# A minibinder on a thioesterase surface, change by change

The surface in front of us belongs to a thioesterase II family protein from Catenulispora. Our 78-residue minibinder covers a patch built from short helical stretches and an exposed loop, where greasy side chains lie among charged ones. All structures and outcomes here are model predictions, and experiments might tell a different story.

The target's sequence: MTRHRLYCFPHAGAGASFFASWRKLSAPDLDIVGIPLPGREKRFLEPPLESMAEVVETAALWIQEHQAAHPVDHVHLFGHSVGALLAFETSRRLAGTSLPLRSLFVSGASGPAGRQGFGAADLPDDEFIKRVADAVGYSHPAFGDPDLREMLLPPLRVDVTMHERYKPLSDEKLRIAVTALRGDKDLLIDTEDCEQWAEVTTADFELVLQQGGHMYLAENPGTLIDVVRSRIAAPRIAAL

The starting binder's sequence: MKKKKKRFSKLREKLLKKAREVLAANPDGDPDLAFLRLAAWARKQIKKYADDDGDGHGDPDEFEELFIDVFDEVEKAL

Predicted complex (target, then binder):
């Protein structure tokens, strides 16, 4: 049985556990793994990383170690929002390695050359929280509890700031298939923004719409996972 | 040595008990929120562990390793 793994980067402020329920919705041939990031969940004692390059390097090393310890035949990366940019840059970092990287899934995000963020990075805390909630169409329940707010706000602010100040780390194109996903009612990211991802690869590109807003993947991850399983059945490599 | 080992074992039991309580309270809930609650609670415990009476020498690295181990154990149960 050919085995696949999807390494997943969450949206701003979230951790690997966001993807925990995805394992139940997958199949024996597709392993789903959330990337543990500093400053959240089991790594909450570490300060969050503020540099895209540092996050990408740390994630690439972690993925290589994890795959070496638990080998599968094909590796894929997934990311949502800022996590899409992280997944993309990490895919480029891994392209020259022996890792069997076959495709990239990017969700709810403009391509790397497009406009990033929604003007929240420099706002005071209360205004920042409101701007993020308005932009993504979802208010995180942690902000209703002062203790949970203290845990979520630092990594959220770091991730949103890193997102808004993002500059591509290189101009190299990928040679793996890229699938972009968008909630059809996403008010932050439109279809044209998502189609910018066609330019990051010399291989196959497809845009797939999902039902819902910017956080569609939280409400119905099953349809997203069905798209992933359909796309990984025939990964393509562009001619050199 | 024995005092530190006994203290560390008790902390592990508290972490495991709390982690299971948080997850059991929201069996169909958002695991992101559940683990955020666990981390917030654990941060208060690390301060108590590091500052507690007399010794005041709890090792934050030992706490972090223990928390990671407990987190991984309960995450597998999801």
């Amino acid at each position: 049985m050919t085995r696949h793994r999807l390494y997943c980067f969450p949206h701003a402020g979230a951790g690997a556990s966001f993807f925990a329920s995805w394992r139940k919705l997958s199949a024996p041939d597709l392993d789903i793994v959330g990337i543990p990031l500093p400053g959240r969940e089991k790594r909450f004692l570490e300060p969050p990383l503020e540099s895209m390059a540092e996050v990408v390097e740390t994630a690439a090393l972690w993925i290589q170690e994890h795959q070496a310890a638990h080998p599968v035949d094909h590796v894929h990366l997934f990311g949502h929002s800022v996590g899409a940019l992280l997944a993309f840059e990490t895919s480029r970092r891994l392209a020259g390695t022996s890792l069997p990287l076959r495709s990239l899934f990017v969700s709810g995000a403009s391509g790397p050359a497009g406009r990033q963020g929604f003007g929240a990075a420099d706002l005071p805390d209360d205004e920042f929280i409101k701007r993020v909630a308005d932009a993504v169409g979802y208010s995180h329940p942690a902000f209703g509890d002062p203790d949970l707010r203290e845990m979520l706000l630092p990594p959220l602010r770091v991730d949103v700031t890193m997102h808004e100040r993002y500059k591509p780390l290189s101009d190299e194109k990928l040679r793996i298939a890229v699938t972009a996903l968008r909630g059809d009612k996403d008010l932050l990211i439109d279809t044209e923004d998502c189609e910018q991802w066609a330019e990051v690869t010399t291989a196959d590109f497809e845009l797939v719409l999902q039902q819902g807003g910017h956080m569609y993947l939280a409400e119905n991850p099953g349809t997203l996972i069905d798209v992933v399983r359909s796309r990984i059945a025939a990964p393509r490599i562009a001619a050199l | 040595m024995k005092k530190k080992k006994k203290r560390f074992s008790k902390l592990r039991e508290k972490l495991l008990k709390k982690a299971r309580e948080v997850l059991a309270a929201n069996p169909d809930g958002d695991p992101d929120l559940a683990f955020l609650r666990l981390a917030a609670w654990a941060r208060k415990q690390i301060k108590k562990y590091a500052d507690d009476d007399g010794d005041g020498h709890g090792d934050p690295d030992e706490f972090e390793e223990l928390f990671i181990d407990v987190f991984d154990e309960v995450e597998k149960a999801l």

The binder presents its second and third helices to this patch. Each mutant is made from the best design so far and compared with it.

## L36V and P60R

L36V with P60R is predicted to destabilize the complex. In binder helix 2, Leu36 rests against the target's Met151 and Leu152. The shorter valine trades Met151 for Leu148, and the binder's Ala40 loses Met151 too. Arg60, in helix 3, adds a hydrogen bond to the target's Leu45 backbone, which apparently cannot compensate.

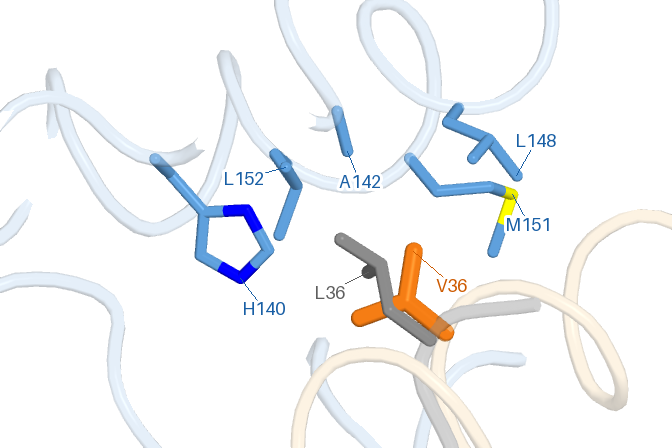
L36V near the target's Leu148, Met151 and Leu152, with the old side chain gray, the new one orange and target residues blue. Only one of the repeated predictions is pictured each time, with dashes for its possible hydrogen bonds; the text counts only contacts that most of the models share.

## D32Y and F35L

The mutant carrying D32Y and F35L is less likely to bind, by the model. In helix 2, Asp32 hydrogen-bonds to the target's His140; tyrosine instead lies against Ala14, Ser17, Phe18 and His140. Leu35 keeps the target's Ser17 but drops Glu41, and the binder's Ala39 leaves the target's Phe44. Either change could be responsible.

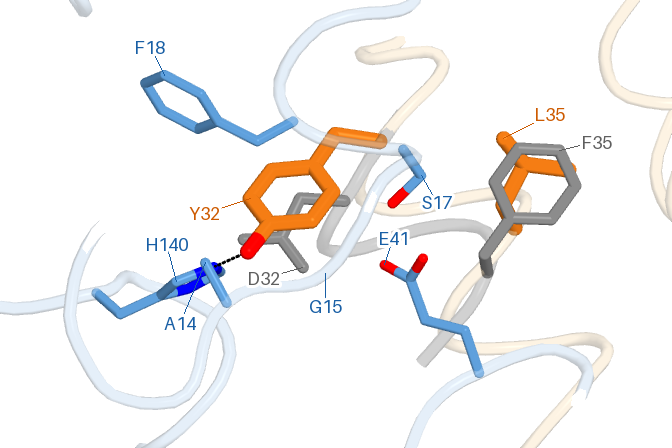
D32Y and F35L with the target's Ala14, Ser17, Phe18, Glu41 and His140.

## F35V and R37Q

F35V plus R37Q leaves predicted affinity about the same. Val35 keeps the target's Glu41 and gives up Ser17, while Gln37 leans on the target's Leu148 as arginine does. That contact probably needs the side chain's hydrocarbon stem more than its charge.

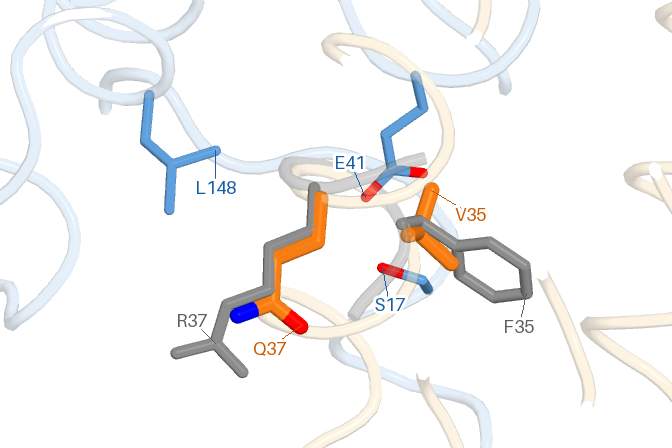
F35V and R37Q with the target's Ser17, Glu41 and Leu148.

## F67M and L78M

With F67M and L78M, the computed effect is neutral. Phe67, in helix 3, touches the target's Lys42 and Phe44, and the terminal Leu78 touches its Ala20. Neither methionine holds a steady contact. The binder's Ile68 and Phe71 pick up the target's Leu45 and Phe44, respectively, perhaps covering the loss.

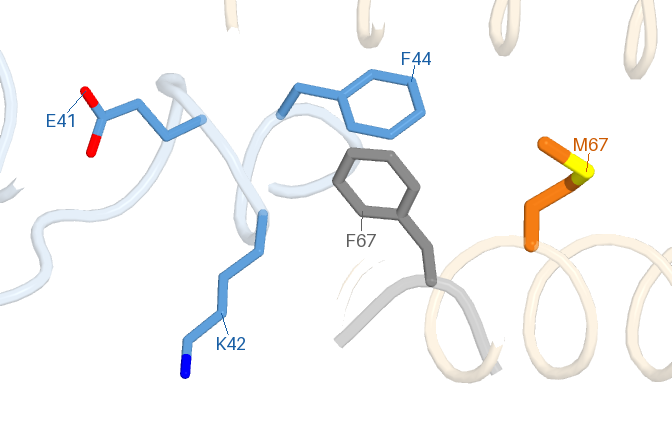
F67M beside the target's Glu41, Lys42 and Phe44.

## A42V and F67Q

A42V and F67Q are predicted to bind about as tightly as the best design so far. Valine, like alanine, meets the target's Phe44 from helix 2. Gln67 lies along the target's Phe44 and Leu45 and hydrogen-bonds to its Lys42 backbone, suggesting that a polar group can find a partner here.

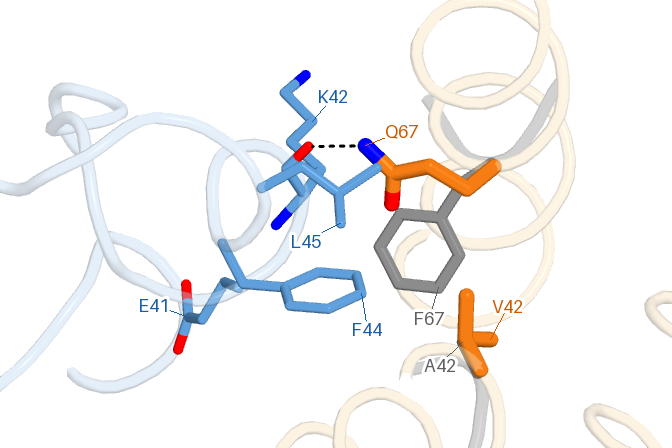
A42V and F67Q with the target's Glu41, Lys42, Phe44 and Leu45.

## R43K and K44R

Swapping the basic residues, R43K and K44R, is expected to have little effect on affinity. In helix 2, Arg43 forms a salt bridge with the target's Glu150 and rests on Met151; lysine only grazes them. Arg44 preserves the salt bridge that Lys44 makes with the target's Asp147.

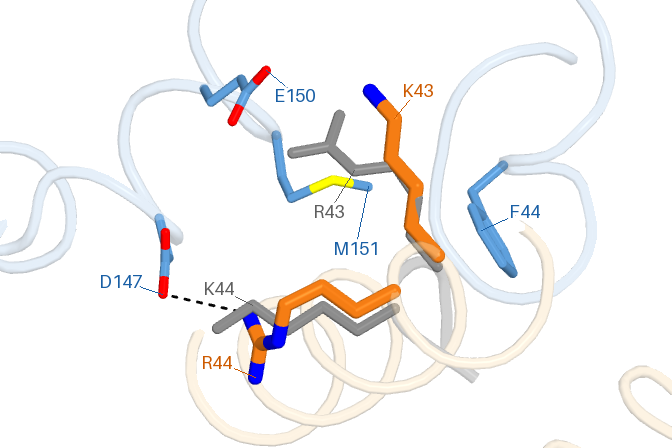
R43K and K44R with the target's Phe44, Asp147, Glu150 and Met151.

## K44E and L78D

Now take K44E and L78D: this mutant is predicted to bind more weakly. Glu44 loses the salt bridge to the target's Asp147, as we would expect of two acids. Asp78 only brushes the target's Ala20, and the binder's Ala40 slips off Met151. Charge reversal is a plausible cause, though it is not isolated.

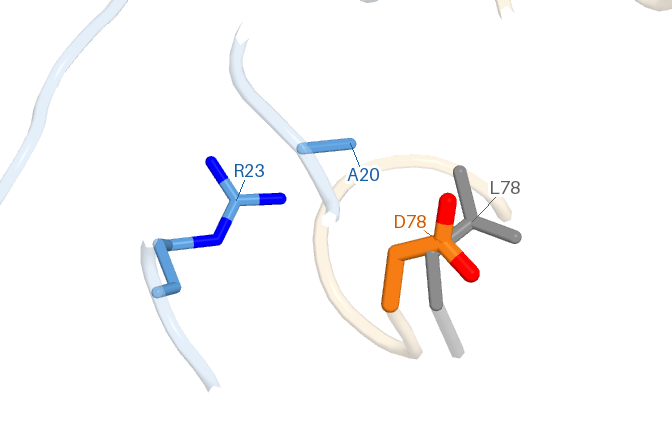
L78D near the target's Ala20 and Arg23.

## L33W and E64V

The pairing of L33W and E64V is computed to be unfavorable. In helix 2, tryptophan moves position 33 from the target's Ala142 to His140 and Pro141. Its bulk may unsettle its neighbors: the binder's Asp32 loses its hydrogen bond, Leu36 loses Leu152, and Ala40 loses Met151. In helix 3, Val64 keeps the target's Leu45 and removes a like-charge approach to Glu46.

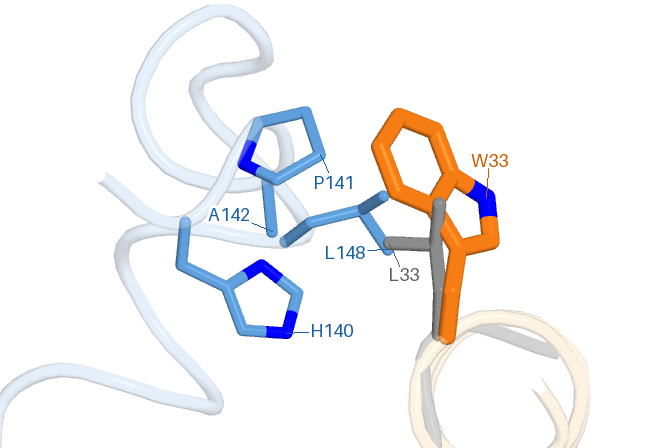
L33W with the target's His140, Pro141, Ala142 and Leu148.

## F35L and R37W

F35L with R37W is expected to reduce affinity sharply. Leu35 again drops the target's Glu41. Trp37 keeps the target's Leu148 and adds Asp145, but the binder's Leu36 and Ala40 lose Leu152 and Met151, respectively. The large ring may hold the helix away from this hydrophobic patch.

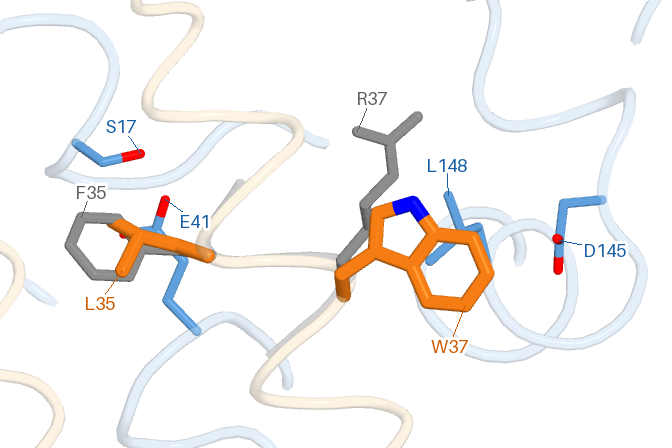
F35L and R37W with the target's Ser17, Glu41, Asp145 and Leu148.

## R43L and L78I

By the model, R43L and L78I make the binder less likely to bind. Leu43 exchanges the target's Glu150 and Met151 for Phe44, and Ile78 has no lasting contact. The binder's Ala40 again loses Met151. Since lysine weakens the salt bridge in a neutral mutant, the lost packing may matter more.

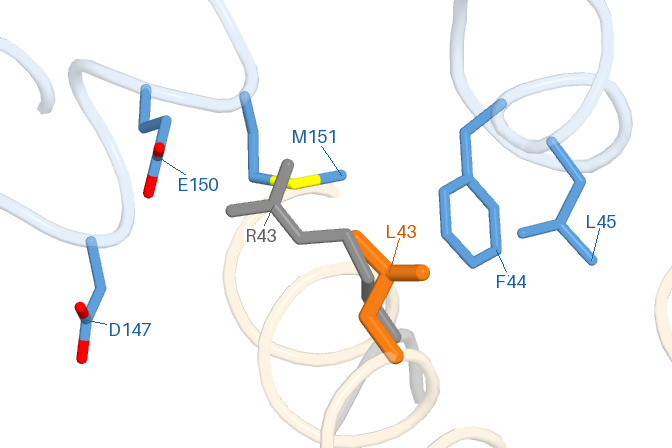
R43L with the target's Phe44, Leu45, Asp147, Glu150 and Met151.

## F35V and A40S

F35V and A40S are predicted to leave the complex about as stable as before. This time Val35 retains both Ser17 and Glu41 on the target. Serine, scarcely larger than alanine, still fits against the target's Met151.

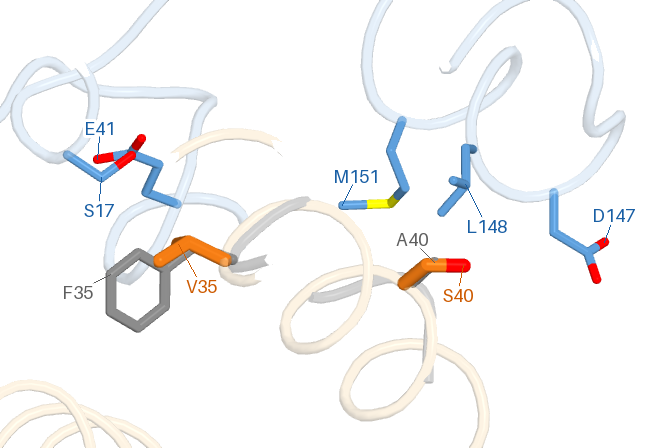
F35V and A40S with the target's Ser17, Glu41, Asp147, Leu148 and Met151.

## E64S and F71R

E64S together with F71R is predicted to destabilize the complex severely. The model cannot place this mutant reliably, so its contacts are unknown. Glu64 originally touches the target's Leu45, and Phe71, in helix 3, lies against Glu41 and Lys42. Putting a positive charge beside that lysine may be costly, but this is conjecture.

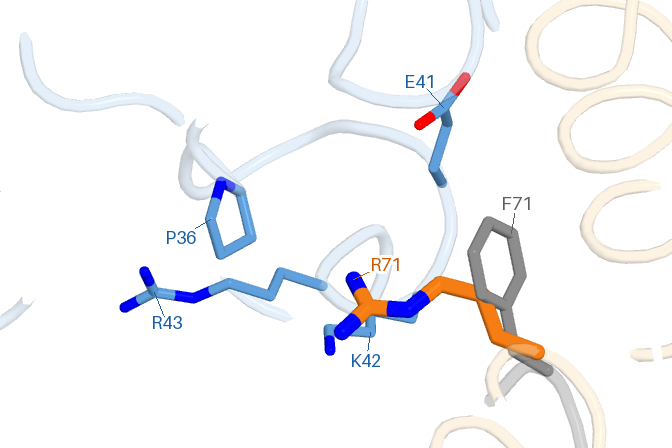
F71R, laid onto the earlier design's pose, with the target's Pro36, Glu41, Lys42 and Arg43.

## D30R and R43E

For D30R and R43E, expected affinity hardly moves. In a binder loop, Asp30 just grazes the target's Tyr138, whereas arginine reaches Pro141. Glu43 replaces the salt bridge with a like-charge approach to the target's Glu150. Either that bridge is dispensable or Arg30 offsets its loss.

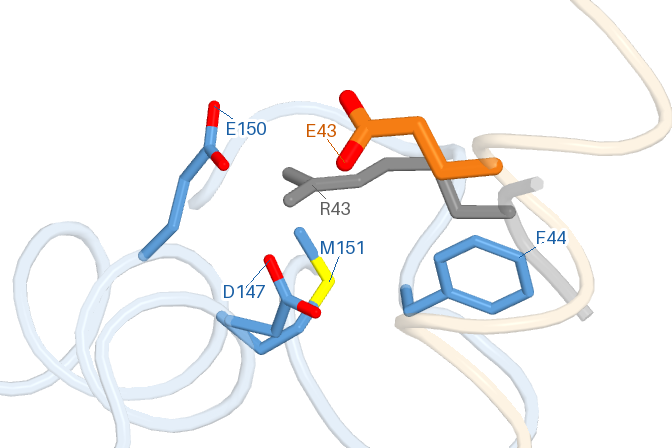
R43E with the target's Phe44, Asp147, Glu150 and Met151.

## P31Y and R43M

P31Y with R43M is computed to be neutral. Early in helix 2, tyrosine shifts position 31 from the target's Ser17 to Ala20. Met43 gives up the target's Glu150 and Met151 for Phe44, much as leucine does, but here the binder's Ala40 stays on Met151.

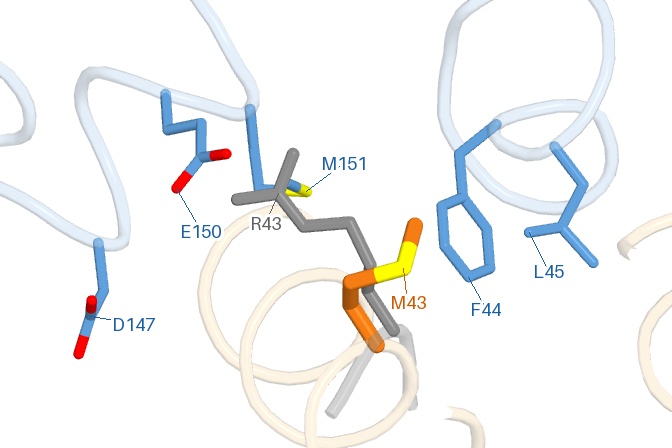
R43M with the target's Phe44, Leu45, Asp147, Glu150 and Met151.

## P31Q and L36V

Combine P31Q with L36V, and the binder is predicted to bind more weakly. Gln31 only skims the target's Ser17 and Ala20. Val36 touches the target's Leu148 but reaches neither Met151 nor Leu152. Both mutants with this valine fare worse, which suggests it is too short.

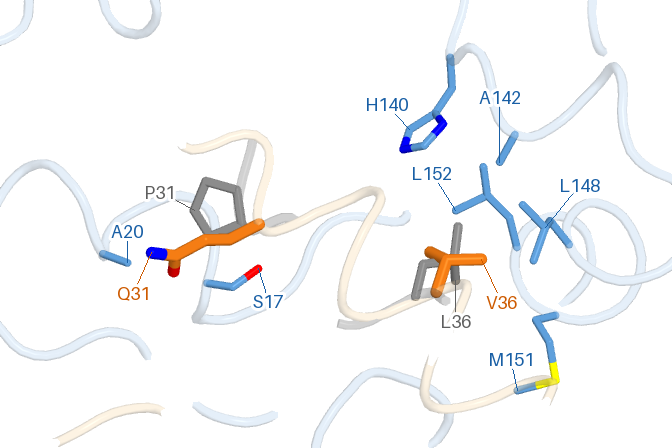
P31Q and L36V with the target's Ser17, Ala20, Leu148, Met151 and Leu152.

## L36F and K44E

The L36F and K44E mutant is far less likely to bind, by the model. No trustworthy pose emerges. Phenylalanine might crowd the space that leucine fills by the target's Met151 and Leu152, and glutamate cannot replace lysine's salt bridge to Asp147, but we cannot separate these effects.

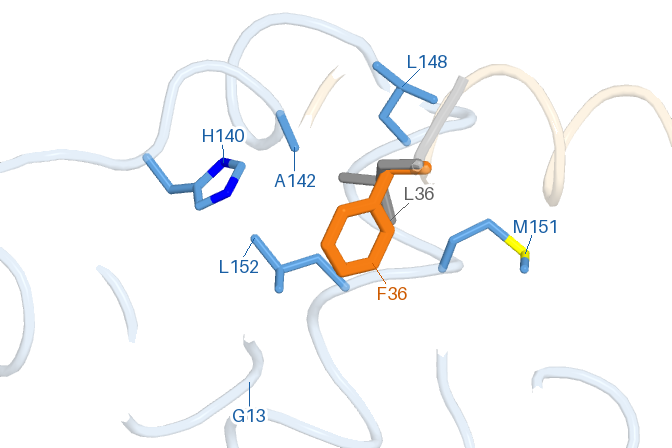
L36F with the target's His140, Ala142, Leu148, Met151 and Leu152.

## D59L and F67I

D59L and F67I are expected to enhance affinity. Position 59, in a binder loop, has no steady target contact with either residue. Ile67 keeps the target's Phe44 and releases Lys42, while the binder's Phe71 gains Phe44. That gain also appears in neutral mutants, so the contacts do not explain the result. We carry both changes forward in the new best design so far.

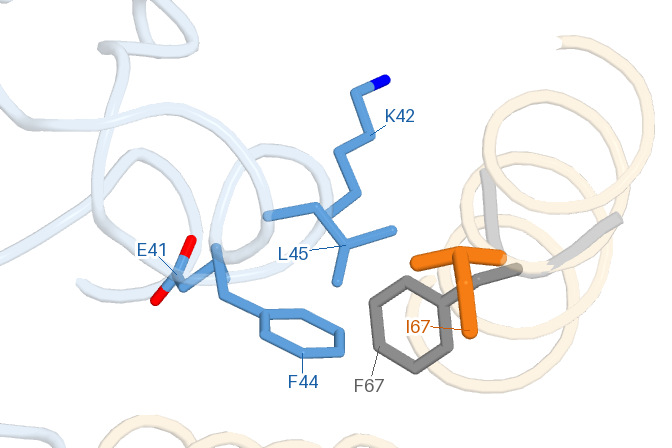
F67I beside the target's Glu41, Lys42, Phe44 and Leu45.

## P31F and I68Y

Added to that design, P31F and I68Y are predicted to stabilize the complex. Pro31 and Ile68 now make only glancing contact with the target's Ser17 and Lys42, respectively. Phe31 settles on the target's Ala20. Tyr68, in helix 3, spreads over the target's Pro36, Lys42 and Arg43 and hydrogen-bonds to Trp62. A ring tipped with a hydroxyl seems suited to this partly polar spot, though neither change is tested alone. We keep both.

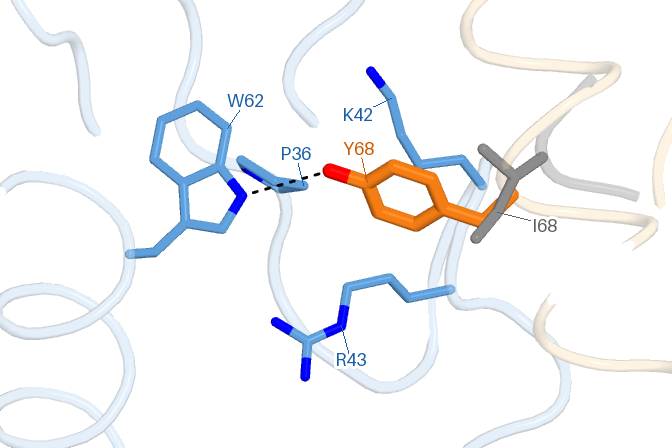
I68Y with the target's Pro36, Lys42, Arg43 and Trp62.

## What this target wants

The best design overall carries P31F, D59L, F67I and I68Y. Its modelled interface is confident, and it is predicted to bind far more tightly than the start.

The final binder's sequence: MKKKKKRFSKLREKLLKKAREVLAANPDGDFDLAFLRLAAWARKQIKKYADDDGDGHGLPDEFEELIYDVFDEVEKAL

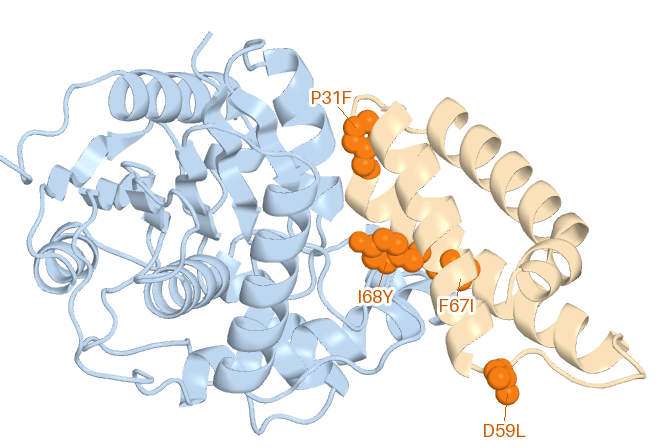
The final complex, with the target pale blue, the binder pale orange and side chains that differ from the start as orange spheres.

In binder helix 2, the predictions favor close packing on the target's Leu148, Met151 and Leu152: leucine at 36, a small residue at 40, and arginine or glutamine at 37. They also favor Asp32 for the target's His140, Leu33 for its Ala142, and a positive residue at 44 for its Asp147. Position 43 is more forgiving, 35 accepts phenylalanine or valine, and 31 accommodates a ring against the target's Ala20.

Helix 3 grips the target's loop from Glu41 to Glu46. Here the predictions favor Ile67 and Phe71 against the target's Phe44, and Tyr68 reaching toward its Trp62. Acidic residues at binder positions 72 and 75 pair with the target's Lys42.

The warnings all come from paired changes, so each is tentative. The predictions argue against tryptophan at 33 or 37, valine or phenylalanine at 36, leucine at 35, glutamate at 44 and arginine at 71, and against changes that pull the binder's Ala40 away from the target's Met151.